# Redesigning a nanobody against ribonuclease P protein component 1

The target was ribonuclease P protein component 1 from Thermoprotei, or possibly one domain of it: MRRGSDNIYHHILIGLETEIISSTDPSLENIKGIVVDETARTLKIYSPDDNKIRIVSKIGTVFKFKIPETMEEIIVMGDRLLGRPGQRIKKVIRI

The starting binder was a nanobody of 121 residues: QVQLVESGGGVVQPGRSLRLSCAASGFIVRFMDTGWYRQAPGKQRELVASIGRFDGSTNYADSVKGRFTISRDNSKNTMYLQMNSLKPEDTAVYYCAKAKLFYLSEDNAYWGQGTQVTVSS

Computed backbone of the complex, before any changes:
Amino acid sequence: MRRGSDNIYHHILIGLETEIISSTDPSLENIKGIVVDETARTLKIYSPDDNKIRIVSKIGTVFKFKIPETMEEIIVMGDRLLGRPGQRIKKVIRI
Amino acid sequence: QVQLVESGGGVVQPGRSLRLSCAASGFIVRFMDTGWYRQAPGKQRELVASIGRFDGSTNYADSVKGRFTISRDNSKNTMYLQMNSLKPEDTAVYYCAKAKLFYLSEDNAYWGQGTQVTVSS
């Protein structure tokens, strides 16, 4: 069985390809990029198309992630990514 | 605008070394899968080496393992290919490449203009 939205809550999101499906900020909708950092409430998303990093609230945002092992696309409400389930390992990307 | 500018090609004798450089602009090299391809006359373009975003994991074509080393310098936004023990069959145009999206592949890449490497006696 492929990974579902429940499995994503336990995984490190940094490095995943993502698309913003819906946002309370319409300027973010359809932005595609790569997750480059995560906090309890936000994702930093790098968009190579315009070479910008955006800090995106998890609350009010629906994300699509691509799972590299299976190429499966999963749609996740960002509200469900809040408070880090307490078990997610956040990795800091040192520059 | 994405730009990839290769340099360091030339004509060398077998057994010698060259270092190729790829200066990148319009994207951040550390955040993208990148690599080197080559195309010999009359052959299809082939992957030589790739380096993954963030952790820098590398992959090499079997024909170059142990001789070539891909690397990057994130402070210069530049990628390198160190080519040691060069052989005549390494003669090709070498292209720097960047993934368009999630992973690097021939169908999913932006390309530089290429730099010629010629290995001849």

The site lay mostly on the target's strands. It offered nonpolar surface at Ile14, Ile34, Val36, Tyr46, Pro48 and Ile53, along with polar or charged side chains at Glu17, Glu19, Lys32, Asn51, Lys64, Lys66 and Glu73. Numbering runs sequentially along each chain and follows no antibody scheme.

All structures and outcomes here were model predictions, so experiments might show otherwise. A script built each mutant from the best design so far, the incumbent, by changing the binder's variable loops, CDR1 to CDR3. The first incumbent was the starting nanobody, which could not be placed reliably on the target.

## 1. Phe31→Ser and Arg53→Tyr

The first mutant removed an aromatic ring from CDR1 and a positive charge from CDR2, neither of which had assignable contacts. The prediction for the pair: a worse binder. Its position was also uncertain, so no contacts could explain the loss, and the starting design stayed.

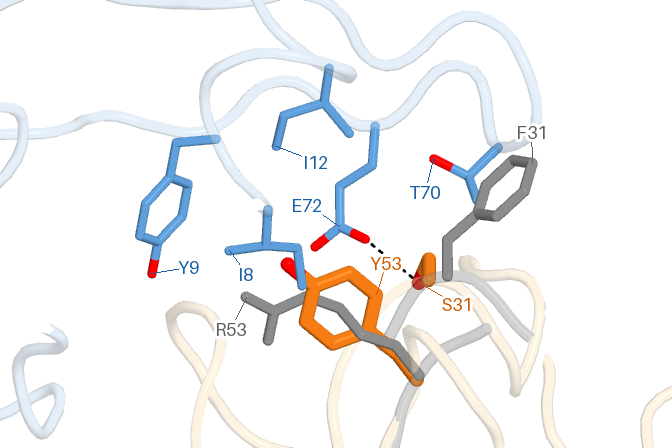
Phe31→Ser and Arg53→Tyr near target Ile8, Tyr9 and Ile12, with the old binder overlaid on the new pose, old side chains gray, new ones orange and target residues blue. The close-ups each come from a single predicted structure, whose polar contacts are dashed; a bond that most other predictions lack is treated as absent in the text.

## 2. Gly26→Ile and Ile28→Met

In CDR1, a flexible glycine became a branched residue and an isoleucine became unbranched. What the old residues touched was unknown. These changes likely made a poorer binder than the incumbent, which was kept. Again no dependable placement emerged to suggest a reason.

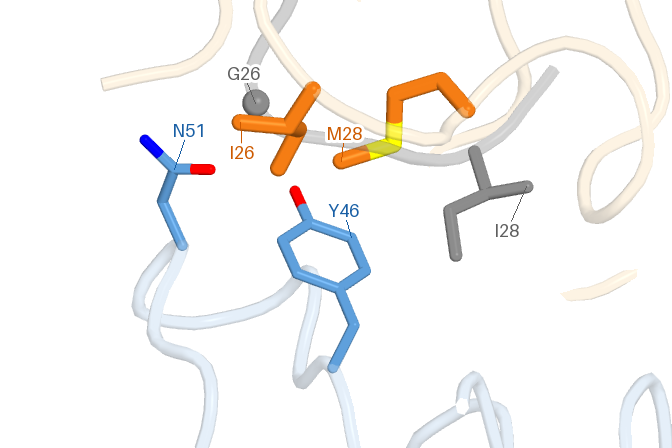
Gly26→Ile and Ile28→Met near target Tyr46 and Asn51, with the old binder overlaid on the new pose.

## 3. Phe54→Leu

Phe54 in CDR2, also without defined contacts, gave way to a smaller hydrophobic residue. The modeled complex suggested that this change tightened binding to the target.

The binder now had a defined position, with Leu54 resting against target Ile14 and Val36. Leucine may have fitted this aliphatic patch more easily than a broad, rigid ring. This mutant became the incumbent.

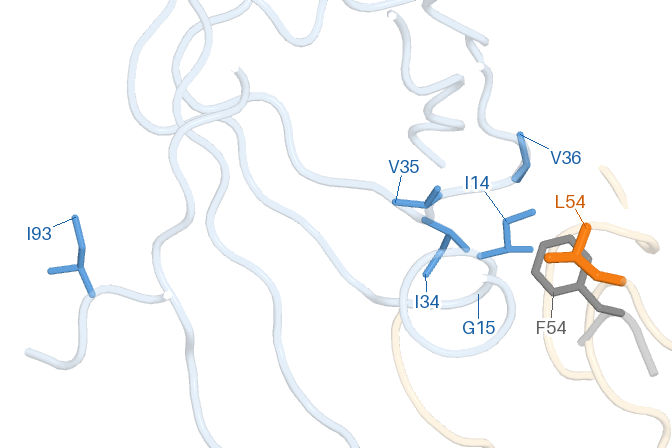
Phe54→Leu beside target Ile14, Gly15, Ile34 and Val36.

## 4. Arg53→His and Tyr103→Phe

Arg53 had hydrogen-bonded to the backbone of target Gly15 and leaned on target Ile34, while Tyr103 in CDR3 had met target Pro68. Following these changes, the complex was predicted to be far less stable, and the incumbent stood.

The binder no longer settled in a clear position. Histidine was perhaps too short to replace arginine's bond, though the missing tyrosine hydroxyl could also have mattered.

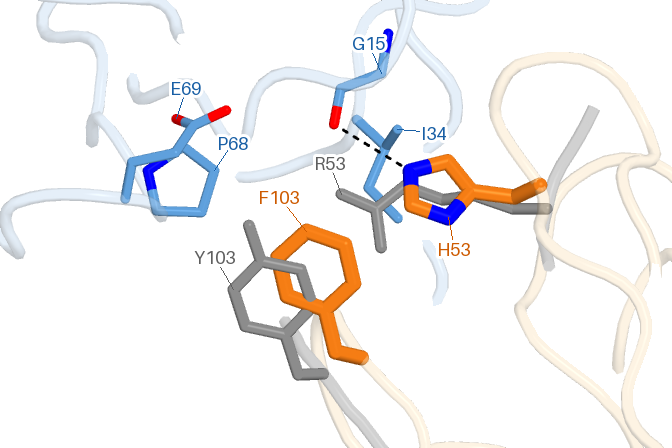
Arg53→His and Tyr103→Phe with target Gly15, Ile34, Pro68 and Glu69.

## 5. Met32→Leu and Arg53→Trp

Met32 in CDR1 had lain against target Tyr46 and Pro48, and Arg53 against target Gly15 and Ile34. Owing to their replacement, the modeled complex weakened, and the mutant was dropped.

Its placement was unreliable. Branched leucine may have fitted less well than pliable methionine, or tryptophan may have been unable to reproduce arginine's bonding geometry.

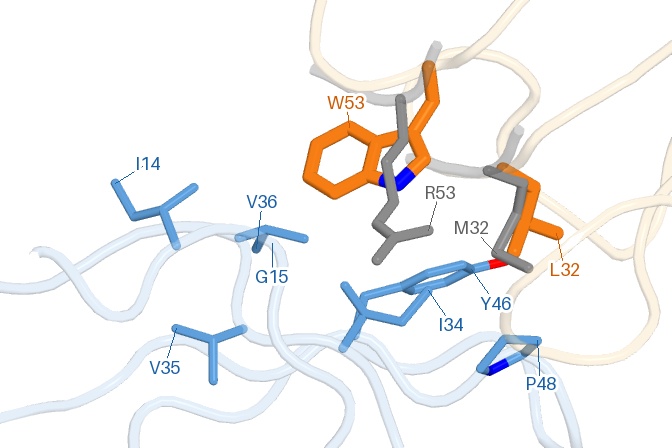
Met32→Leu and Arg53→Trp with target Gly15, Ile34, Tyr46 and Pro48.

## 6. Ile28→Thr and Leu54→Ile

Ile28 had touched target Tyr46 and made a backbone hydrogen bond to it, while Leu54 had covered target Ile14 and Val36. The computed result: a worse binder, leaving the incumbent in place.

Those contacts all survived, and Thr28 added a hydrogen bond to target Asn51, so the contacts did not explain the loss. Isoleucine branches closer to the backbone than leucine and might have strained CDR2, but neither change was tested alone.

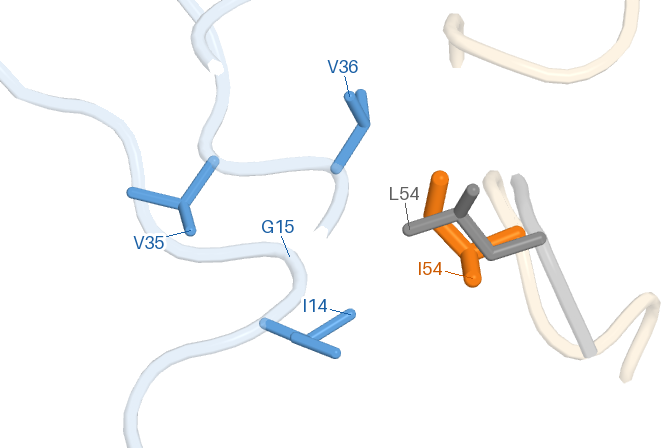
Leu54→Ile beside target Ile14, Gly15, Val35 and Val36.

## 7. Phe27→Thr and Lys100→Met

Phe27 in CDR1 had only grazed target Tyr46 and Asn51, and Lys100 in CDR3 had made no lasting contact. With both changed, the mutant was predicted to be a far poorer binder than the incumbent and was discarded.

It lost its defined position, which such slight contacts could hardly explain. One or both residues may have supported the shape of the binder's own loops.

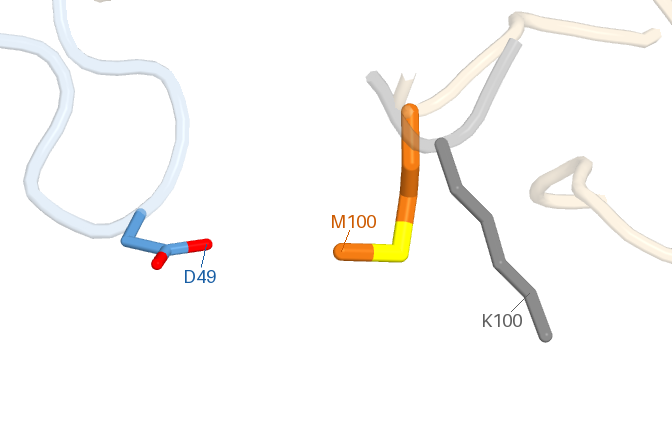
Lys100→Met near target Asp49, with the mutant overlaid on the incumbent's pose.

## 8. Tyr103→Gly and Leu104→Pro

In CDR3, Tyr103 had rested on target Pro68, while Leu104 had no consistent partner. The modeled complex suggested that the changes greatly tightened binding, and both were carried forward.

Gly103 merely brushed target Lys66, and Pro104 still lacked a steady partner. The gains appeared next door: Leu101 picked up target Lys32 and Gly33, and Phe102 formed a backbone hydrogen bond to target Glu17. Glycine permits unusual backbone angles and proline restricts them, so the pair may have reshaped the loop to present its neighbors better.

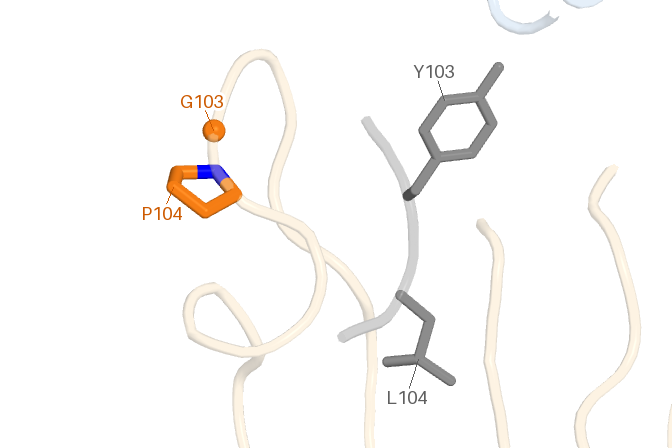
Tyr103→Gly and Leu104→Pro, with the old binder overlaid on the new pose and no target residue near enough to draw.

## 9. Leu101→Tyr

Leu101 had nestled among target Glu17, Lys32, Gly33, Ile34 and Pro48. Following its change to tyrosine, the computed complex was less stable, so leucine stayed.

Tyr101 hydrogen-bonded to target Asp49 and the backbone of target Lys32, and touched both along with target Pro48. However, it left target Glu17, Gly33 and Ile34, while Phe102 lost target Glu19 and Lys64. The larger ring probably displaced the loop, costing more in fit than the new bonds repaid.

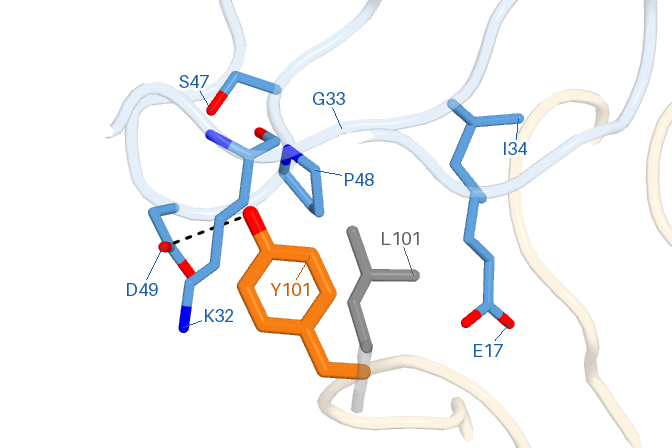
Leu101→Tyr among target Glu17, Lys32, Ile34, Pro48 and Asp49.

## 10. Phe31→Tyr and Arg53→Pro

Phe31 had sat on target Val36, Tyr46 and Ile53, and Arg53 had engaged target Gly15 and Ile34. Owing to these changes, the complex was expected to weaken, and neither was kept.

Tyr31 retained the same partners. Pro53 still touched target Ile34, but its side chain could not donate a hydrogen bond to target Gly15. That loss was a plausible cause, although a cost from the added hydroxyl could not be excluded.

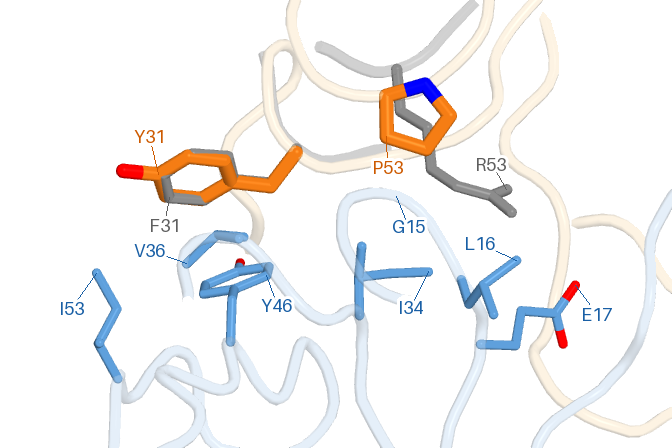
Phe31→Tyr and Arg53→Pro with target Gly15, Ile34, Val36, Tyr46 and Ile53.

## 11. Leu101→Lys

This change put a positive charge where leucine had lain among target Glu17, Lys32, Gly33, Ile34 and Pro48. The prediction: a far worse binder, which was rejected.

Lys101 kept only a glancing contact with target Glu17. Phe102 also lost its backbone bond to that residue and its contacts with target Thr18 and Glu19. Burying a charge is costly, so lysine probably turned away despite the nearby glutamate, disturbing its neighbor as it went.

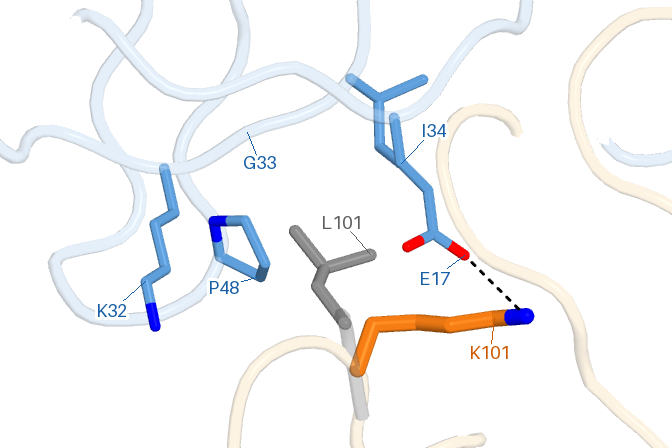
Leu101→Lys with target Glu17, Lys32, Gly33, Ile34 and Pro48.

## 12. Phe31→Leu and Arg53→Gln

The Phe31 ring had covered target Val36, Tyr46 and Ile53, while Arg53 had reached target Gly15 and Ile34. By prediction, these changes made a far poorer binder than the incumbent, which remained.

No trustworthy arrangement was found. Leucine is hydrophobic and glutamine can donate hydrogen bonds, but each is smaller than the residue it replaced, so similar chemistry may not have sufficed without similar reach.

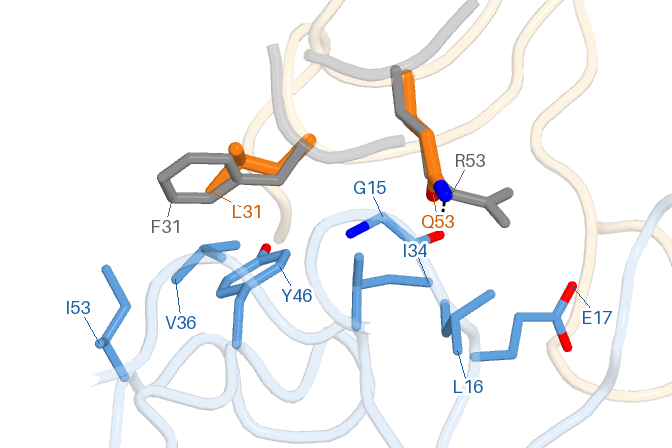
Phe31→Leu and Arg53→Gln with target Gly15, Ile34, Val36, Tyr46 and Ile53.

## 13. Gly26→Thr and Arg53→Val

Gly26 had skimmed target Tyr46, Pro48 and Asn51, and Arg53 had held target Gly15 and Ile34. The model suggested that the two branched replacements greatly loosened binding, so both were dropped.

The binder's position became uncertain. Valine's inability to form a side-chain hydrogen bond offered one explanation, and reduced backbone freedom at position 26 another.

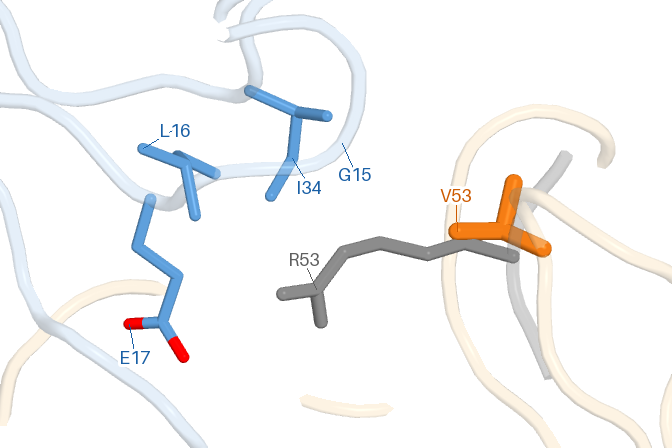
Arg53→Val near target Gly15, Leu16, Glu17 and Ile34, with the mutant overlaid on the incumbent's pose.

## 14. Arg53→Phe and Leu101→Trp

Aromatic rings replaced two residues that had shared target Ile34, with Arg53 also bonding to target Gly15 and Leu101 extending to target Lys32 and Pro48. Following these changes, the modeled complex was much less stable, and the incumbent held.

The mutant could not be placed with confidence. Phenylalanine lacked arginine's donor groups, and tryptophan may have crowded a spot where tyrosine had already fared poorly.

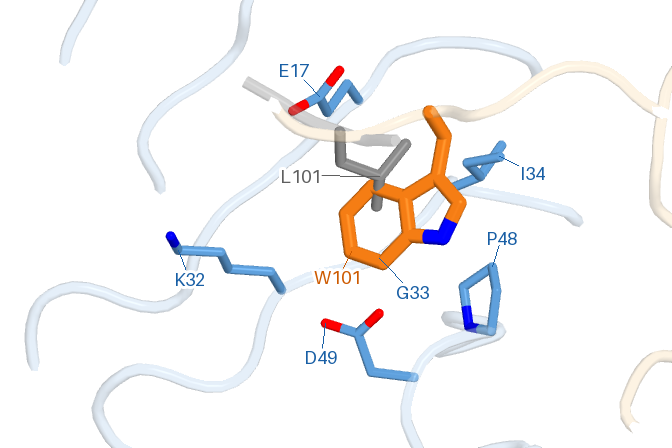
Leu101→Trp with target Glu17, Lys32, Ile34, Pro48 and Asp49.

## 15. Met32→Trp and Phe102→Arg

Met32 had touched target Tyr46 and Pro48. Phe102, besides its backbone bond, had lain among target Glu17, Thr18, Glu19, Lys32, Lys64, Lys66 and Glu73. Owing to these changes, the predicted complex weakened sharply, and the mutant was set aside.

No clear binding position remained. Lysine and glutamate have nonpolar stems beneath their charged tips, and these may have suited a ring better than another charge. The bulk of Trp32 could equally have been responsible.

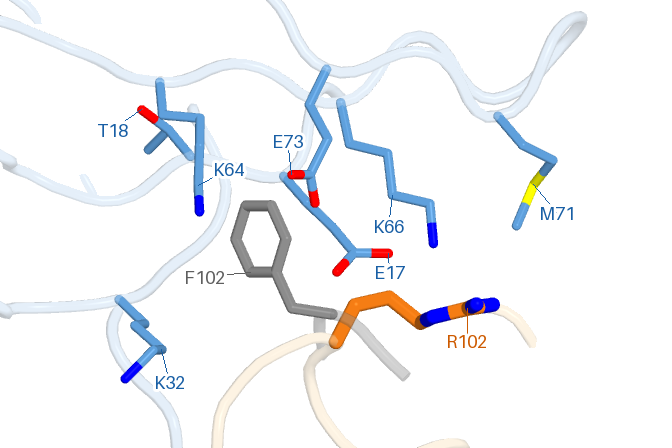
Phe102→Arg among target Glu17, Thr18, Lys32, Lys64, Lys66 and Glu73.

## 16. Gly26→Arg and Ile28→Thr

Gly26 had lightly touched target Tyr46, Pro48 and Asn51, while Ile28 had packed against target Tyr46 and bonded to it through the backbone. The computed verdict: a better binder, and the new incumbent.

Arg26 only grazed target Pro48 and Asn51. Thr28 kept its hold on target Tyr46 and added backbone and side-chain hydrogen bonds to target Asn51. A small hydroxyl-bearing residue plausibly suited that amide. Yet Ile28→Thr had also appeared in the unsuccessful mutant 6, with a different partner and background, so the credit belonged to the pair.

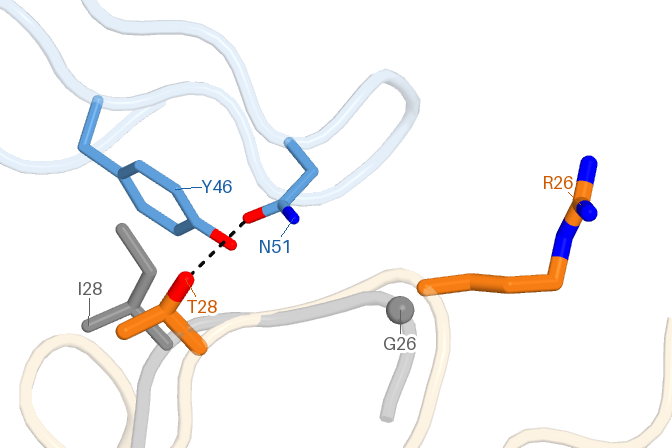
Gly26→Arg and Ile28→Thr beside target Tyr46 and Asn51.

## 17. Phe31→Thr and Phe102→Gln

Polar residues replaced Phe31, which had rested on target Val36, Tyr46 and Ile53, and Phe102, which had lain among the target's lysines and glutamates. The result was expected to be a far poorer binder than the incumbent and was not kept.

It had no dependable position on the target, probably because the smaller side chains could not supply the nonpolar surface of one or both rings.

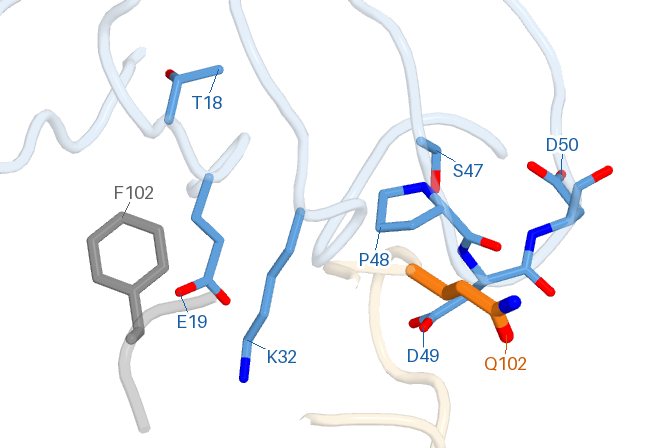
Phe102→Gln with target Thr18, Glu19, Lys32 and Pro48, with the mutant overlaid on the incumbent's pose.

## The best design and what the target favored

Mutant 16 was the best overall: QVQLVESGGGVVQPGRSLRLSCAASRFTVRFMDTGWYRQAPGKQRELVASIGRLDGSTNYADSVKGRFTISRDNSKNTMYLQMNSLKPEDTAVYYCAKAKLFGPSEDNAYWGQGTQVTVSS

It carried Gly26→Arg, Ile28→Thr, Phe54→Leu, Tyr103→Gly and Leu104→Pro. It was predicted to bind far better than the starting nanobody, through a confidently modeled interface.

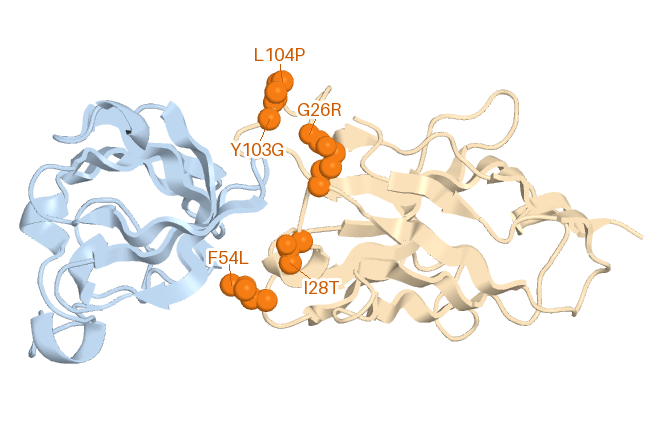
The whole final complex, with the target pale blue, the binder pale orange and side chains that differ from the start as orange spheres.

The predictions favored an interface carried by binder positions 28, 31, 32, 53, 101 and 102. In CDR1, that meant an aromatic Phe31 on target Val36, Tyr46 and Ile53, a flexible, nonpolar Met32 on target Tyr46 and Pro48, and a small, polar Thr28, accompanied by Arg26, bonding to target Asn51. In CDR2, it meant a long hydrogen-bond donor, Arg53, reaching the backbone of target Gly15, with leucine preferred to phenylalanine at position 54. In CDR3, it meant a medium-sized, hydrophobic Leu101 and an aromatic Phe102, apparently positioned by Gly103 and Pro104.

The clearest things to avoid were a positive charge or a large ring at position 101, where single changes weakened predicted binding. Every mutant that replaced Phe27, Phe31, Met32, Arg53, Lys100 or Phe102 also fared worse, though these changes always came in pairs, leaving individual blame uncertain. Overall, the predictions favored close nonpolar fit and suitably shaped loops, and extra hydrogen bonds did not make up for disturbing that fit.